# Reshaping a helical minibinder against a DinB superfamily protein

The target was a DinB superfamily protein from Bacillaceae, possibly one domain of a longer chain. The binder was a 70-residue helical minibinder.

Target sequence: MTKEEIRQAHLGYLNWIDSLSKLNEEKANTPYKTGKWSPNEIIMHLAEWDRFTLVQRIPSMREGEKLEAFPNFEAFNAKAATLAHEQTFKETLSYAKQQRQKIMEQLEAITEVEWDKVFYIGDHKETIRNYFTSFVEHDYHHRVQISTE

Starting binder sequence: MDIKNLTADEVKRLMLLFAMFAGGKGPKSFDMDDFQDAFNNSNDPEELQKALAKMIDNYLDEDDQEIFLQ

Co-folded model of the target and the binder:
Amino acid sequence: MTKEEIRQAHLGYLNWIDSLSKLNEEKANTPYKTGKWSPNEIIMHLAEWDRFTLVQRIPSMREGEKLEAFPNFEAFNAKAATLAHEQTFKETLSYAKQQRQKIMEQLEAITEVEWDKVFYIGDHKETIRNYFTSFVEHDYHHRVQISTE
Amino acid sequence: MDIKNLTADEVKRLMLLFAMFAGGKGPKSFDMDDFQDAFNNSNDPEELQKALAKMIDNYLDEDDQEIFLQ
């Protein structure tokens, strides 16, 4: 994806977050399907990965840098779901919007030429472009889960 | 999508998407530990393909497989 396509996808994400304010707290805390996450857990999961990206990744995404491997996925995701249970869905939506807006501000400040410079997550080559292209796809996967009503 | 012809880097992107998409709900299993170990430590595309296929088959229902494999 281009930098502009990713920016537009992030704007679409913010509009989607705003649209979810119409879910009442009971529906927002009901799994979208038996044995799956609730909308509140899904949004908190997206927001916590955004927080991780903002705090642990973006400051170190420079040419040749070696970043730490991803955290234990199961433990990270379980913690995000627990955090969703500690607040209202309205609070989760506000938090998710804030984290994504901060990411958008940070990415806007990075020139297009830097988007293709190689750094490493653990032993694997990565770029800003590929990282955020994957995360936009991740957003879309969860948007479809909630949209199936 | 046929994952058999993907490079190690391409499979790892799908493994990341899977881990973020399917994780967090359900019993913990040795399968998730083995999956993440392969993700972190392997560069063998066949090993990575097998790890991903096992997790898709065992932990995604038909609807989620359709979403994930689009």

## The site

The target surface combined three kinds of chemistry. Aromatic residues (W49, F70, F73) offered greasy ground, a histidine-rich helical stretch (H138, H141, H142) lay close by, and two lysines (K33, K36) gave one edge a positive charge.

The starting binder met this surface mainly with its first helix. L16 lay against target F70 and F73, L17 against S134, E137 and H138, M20 against W49, F135 and H138, and F21 against H141 and Q145. In helix 2, Q36 and F39 reached the F70–F73 stretch. Near the other end of the chain, D61, D63 and D64 formed salt bridges with the target lysines, while I67 and F68 rested on H141.

The structures were computed, and so was the direction of every binding change; none of it was tested by experiment. Each candidate below is compared with the reference, meaning the best design up to that point.

## Q36->L

This change was predicted to be neutral, and the reference stayed as it was. Q36, in helix 2, had used its side chain to hydrogen-bond the backbone of target F70, P71 and F73, and had also touched N72. L36 cannot form such bonds and kept no steady contact. Elsewhere, M20 gained F73 and D64 gained a hydrogen bond to Q145, while K12 lost its packing on H124. The glutamine's hydrogen bonds probably carried little net weight.

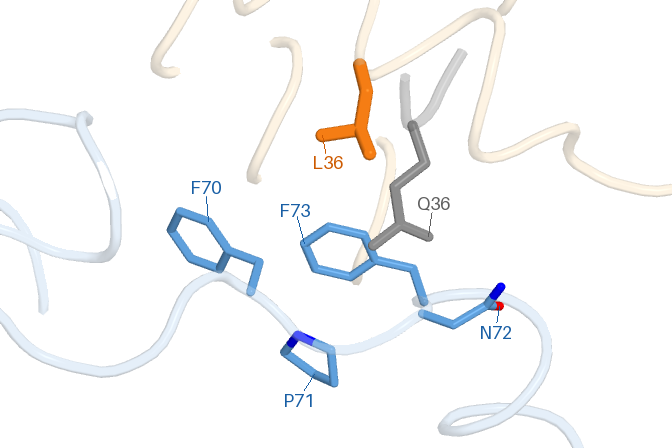
Q36->L beside target F70, P71, N72 and F73, with the old side chain gray, the new one orange and the target's residues blue. Each close-up shows one of several predicted models, with close polar atoms joined by dashes; some don't hold up in repeat predictions, and the text doesn't count them.

## K4->S

The calculation separated this candidate from the reference by next to nothing, so the reference was kept. K4 sat in a loop near the start of the binder and had no steady contact with the target; neither did S4. Exchanging a long, charged side chain for a small polar one probably mattered little because the position lay outside the interface.

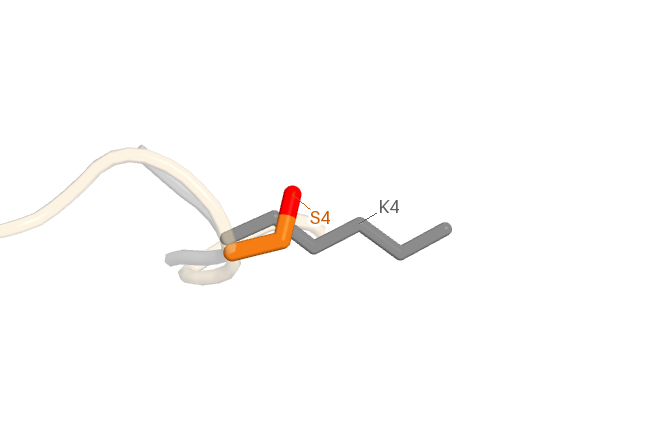
K4->S, with no target residue close enough to be drawn.

## Q70->A

Trimming the last residue was predicted to be harmless but no improvement, and the reference stood. Q70 had made only a marginal approach to target Y140, and A70 made no steady contact. K12 also lost its packing on H124. The simplest inference is that there was little at this end of the chain to lose.

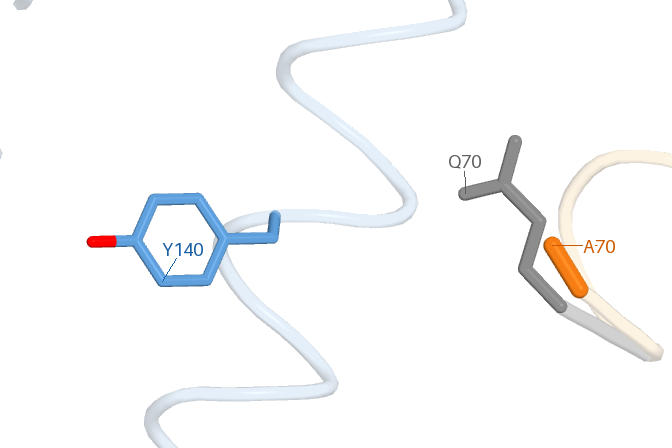
Q70->A beside target Y140.

## L16->F

Here too the predicted effect was neutral, and the reference did not change. L16, in helix 1, had packed on target F70 and F73. The larger F16 kept both and added S134 and F135. Meanwhile L17 lost its contact with S134, and D61 lost its salt bridge with K36. Those losses may have offset the extra aromatic surface.

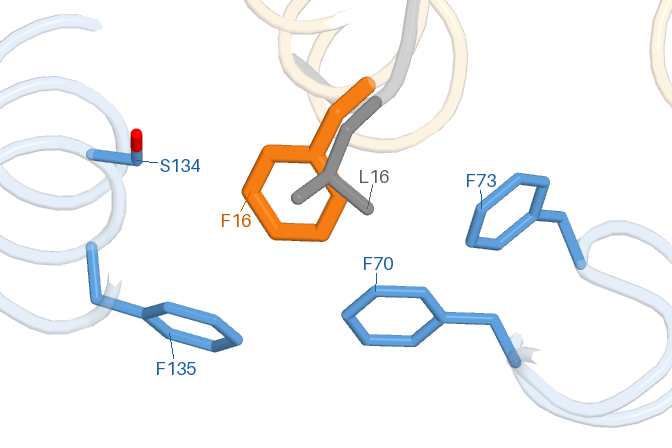
L16->F beside target F70, F73, S134 and F135.

## N40->Y

This candidate was a better predicted binder and became the new reference. N40, in helix 2, had only grazed target A69 and H124. Y40 packed on both, and its side chain hydrogen-bonded the backbone of F70. M20 and M32 gained contact with F73, although M20 gave up backbone hydrogen bonds to H138 and H142. Tyrosine probably suited the spot by joining an aromatic ring to a polar hydroxyl.

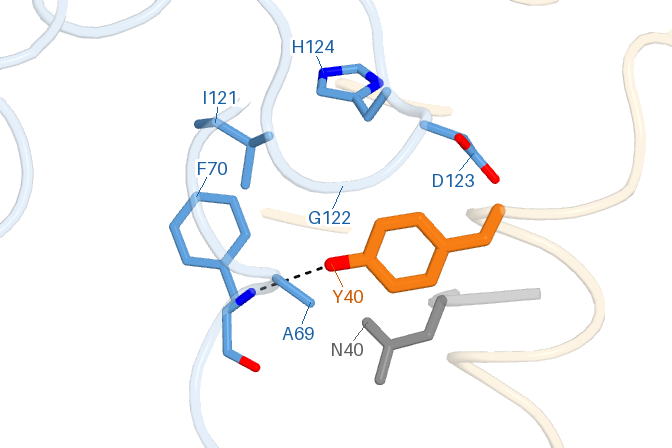
N40->Y beside target A69, F70, I121, G122, D123 and H124.

## F30->Q

Measured against the Y40 reference, this change was expected neither to help nor to hurt, and it was not carried forward. F30, in the loop before helix 2, had come only marginally near target E74, and Q30 found no steady contact. An aromatic side chain with so little to rest on was probably contributing little to binding.

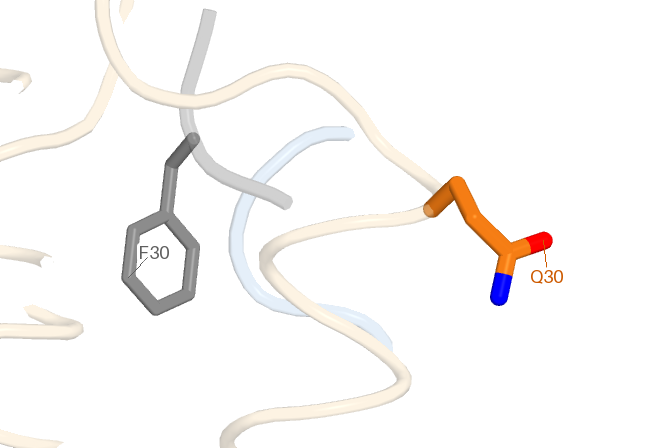
F30->Q, with the old binder laid onto the new pose and no target residue close enough to be drawn.

## R13->A

Removing this arginine was predicted to be neutral, and the reference remained in place. In the reference, R13 in helix 1 formed a salt bridge with target E137; A13 lost it and merely brushed S134. L17 moved its packing from S134 to H141, K25 gained K36, and F30 gained F73. The salt bridge was apparently dispensable, perhaps because these other contacts made up for it.

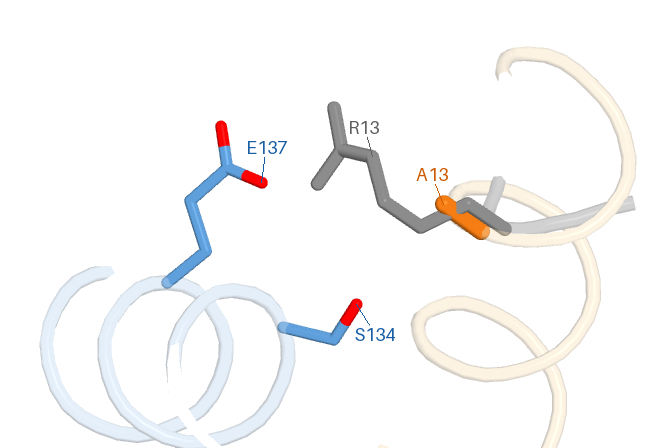
R13->A beside target S134 and E137.

## G23->K

This change was strongly disfavored by the calculation, and the reference was kept. G23 sat in the loop after helix 1, only just touching target W37 and N77. With K23, the model could not place the binder reliably, so there are no new contacts to interpret. A long, charged side chain may simply have been too large for a place where glycine had none.

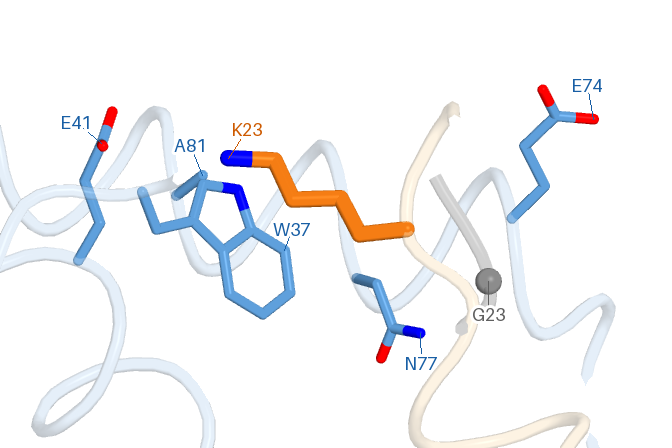
G23->K, with the variant laid onto the earlier design's pose, beside target W37, E41, E74, N77 and A81.

## Y40->F

Returning to position 40, this candidate was a poorer predicted binder, and Y40 stayed in the reference. Phenylalanine differs from tyrosine only in lacking the hydroxyl. The hydrogen bond to the F70 backbone disappeared, and so did the packing on A69 and H124, leaving F40 with a fleeting approach to D123. The hydroxyl therefore appears to matter here; a ring alone did not hold the position.

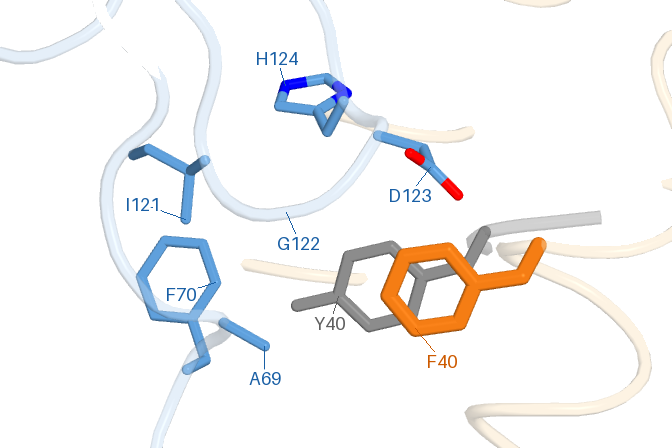
Y40->F beside target A69, F70, I121, G122, D123 and H124.

## F68->T

This change was predicted to be severely harmful, and it was dropped. F68, in the last helix, had packed on target H141. The T68 candidate had no dependable predicted placement, so its contacts cannot be compared. Threonine is smaller and more polar, and the loss of a large greasy side chain is a likely part of the cause.

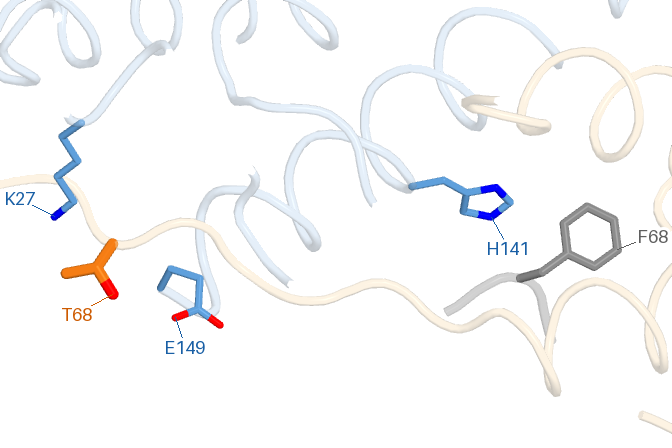
F68->T, with the variant laid onto the earlier design's pose, beside target K27, H141 and E149.

## F35->V

This candidate was a far poorer predicted binder, and the reference was unchanged. F35, in helix 2, had packed on target F73. V35 made no steady contact, M20 also lost F73, and Y40 lost H124. Valine is greasy but much smaller, so it was probably too short of bulk to do the work of phenylalanine.

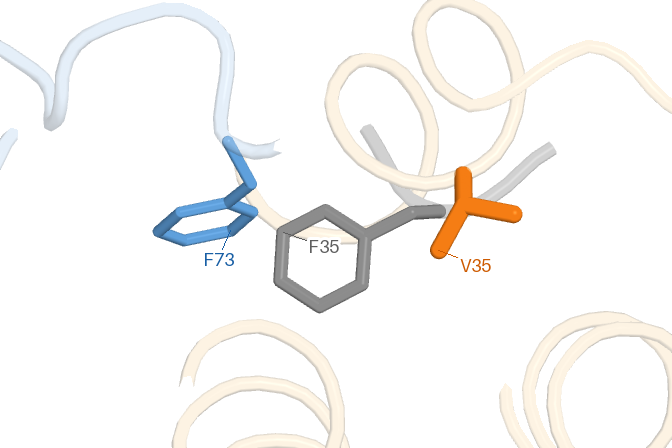
F35->V beside target F73.

## F21->P

Proline at this position was predicted to be deleterious, and F21 was retained. In helix 1, F21 had packed on target H141, H142 and Q145; P21 touched W37 instead. L17 lost S134, M20 lost F73, and D64 lost its hydrogen bond to Q145, while Y40 gained I121. Proline fits poorly within helices, which may explain why the disturbance was so widespread.

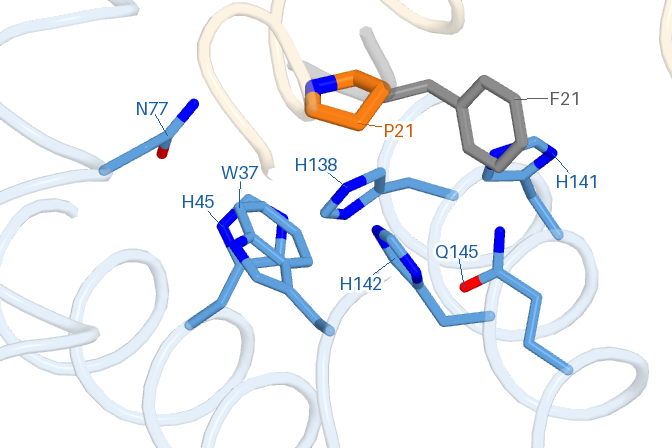
F21->P beside target W37, H45, N77, H138, H141, H142 and Q145.

## Y40->I

Isoleucine at position 40 was also disfavored by the calculation, leaving tyrosine in the reference. I40 had no steady target contact, losing the packing on A69 and H124 and the hydrogen bond to the F70 backbone. R13 exchanged its salt bridge with E137 for packing on N130, and M20 lost F73. Greasy bulk without a hydroxyl again seemed a poor substitute.

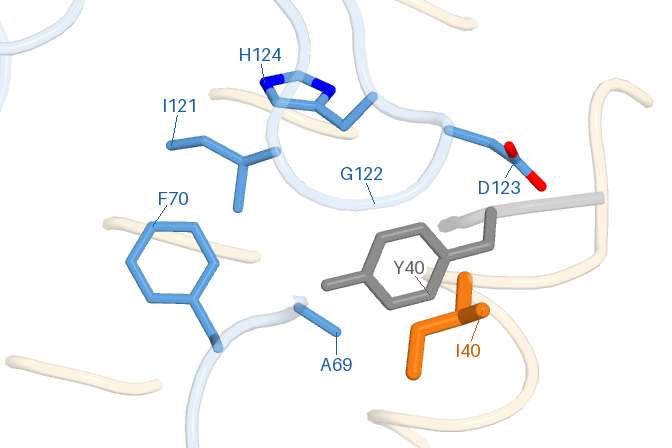
Y40->I beside target A69, F70, I121, G122, D123 and H124.

## L17->F

This enlargement was expected to hurt binding, and the reference kept its leucine. L17, in helix 1, had packed on target S134, E137 and H138. F17 held E137 and H138 and gained H141, but lost S134. Nearby, I67 gained a backbone hydrogen bond to H141 while F68 lost its packing there. The bulkier ring may have crowded this part of the interface.

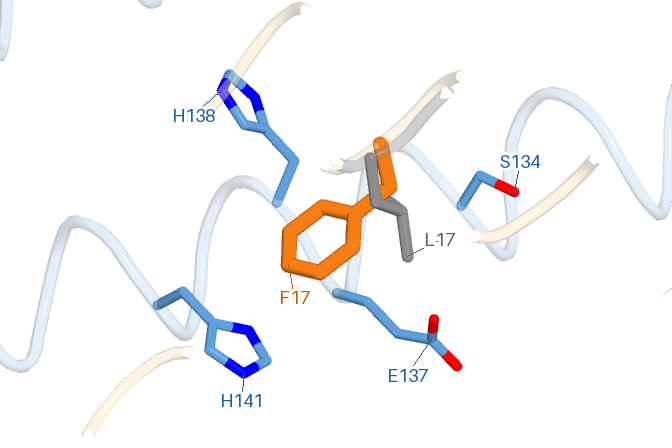
L17->F beside target S134, E137, H138 and H141.

## F35->H

Histidine at position 35 gave a poorer predicted binder, so F35 remained. H35 lost the packing on target F73 and made no steady contact of its own; K25 gained K36. Histidine has a ring, but a more polar one. Like valine, it did not replace the large, greasy phenylalanine.

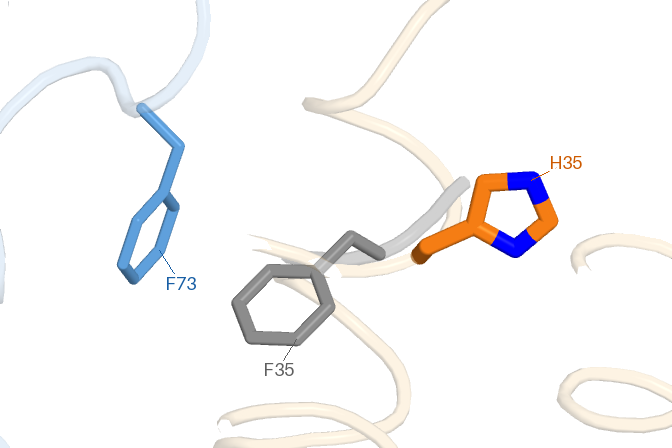
F35->H beside target F73.

## A19->M

This change was predicted to be beneficial, and the candidate became the new reference. A19, in helix 1, had already packed on target F73, and M19 did the same with a longer, greasier side chain. Around it, Y59 gained a hydrogen bond to E74, D63 packed on K33, and L17 shifted from S134 to H141. F21 lost Q145, and M32 lost F73. Added greasy surface against F73 is a plausible reason for the gain.

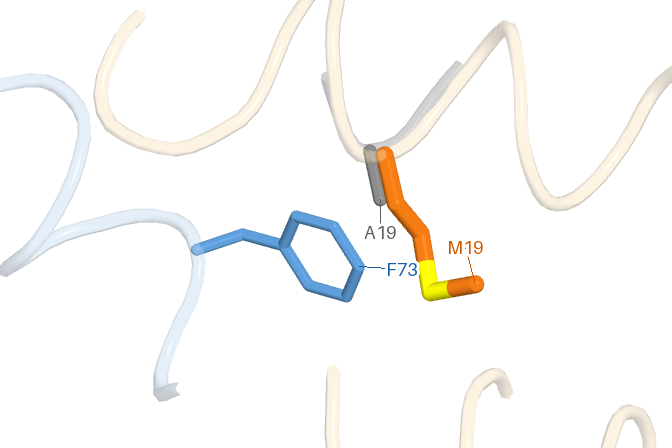
A19->M beside target F73.

## L17->V

With M19 in place, this change was favored by the calculation and was carried forward. L17 had been packing on target E137, H138 and H141. V17 kept the first two, left H141 and regained S134. Together with the poorer prediction for phenylalanine, this suggests a position better served by a compact greasy side chain than by a bulky one.

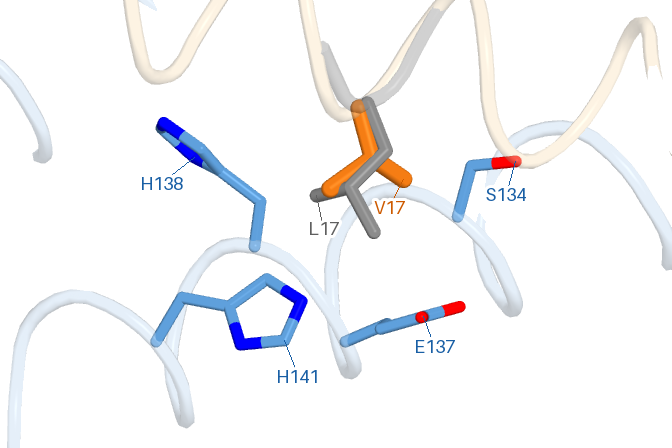
L17->V beside target S134, E137, H138 and H141.

## The final design

The overall best design carried N40->Y, A19->M and L17->V, and was a far better predicted binder than the starting design.

Final binder sequence: MDIKNLTADEVKRLMLVFMMFAGGKGPKSFDMDDFQDAFYNSNDPEELQKALAKMIDNYLDEDDQEIFLQ

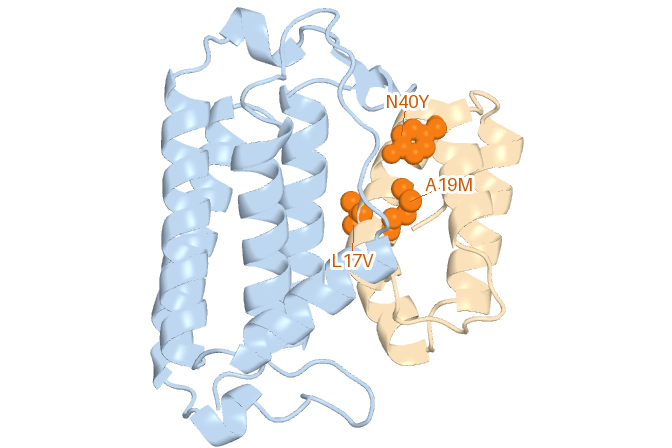
The whole final complex, with the target pale blue, the binder pale orange and the side chains that differ from the start shown as orange spheres.

## What this target wants from a binder

The predictions favor a greasy first helix. Position 19 did better with methionine than with alanine against target F73. Position 17, facing S134, E137 and H138, favored valine over leucine once M19 was present, and leucine over phenylalanine before that. At position 16, leucine and phenylalanine were equivalent.

In helix 2, position 40 favored tyrosine over asparagine, phenylalanine and isoleucine, which points to a need for both ring and hydroxyl beside A69, F70 and H124. Position 35 favored phenylalanine; both a smaller greasy residue and a polar ring were expected to hurt.

Some lessons rest on a single substitution. The predictions disfavor proline at position 21, threonine at 68 and lysine at 23, but they do not show which other residues might serve there. The acidic residues D61, D63 and D64 suit target K33 and K36 by charge, though they were never varied.

Positions 4, 30 and 70 appear free to change, at least as far as tested. Q36 and R13 carry a subtler warning: each lost visible polar contacts with no predicted penalty, so a hydrogen bond or salt bridge in a model is not proof of a position's importance.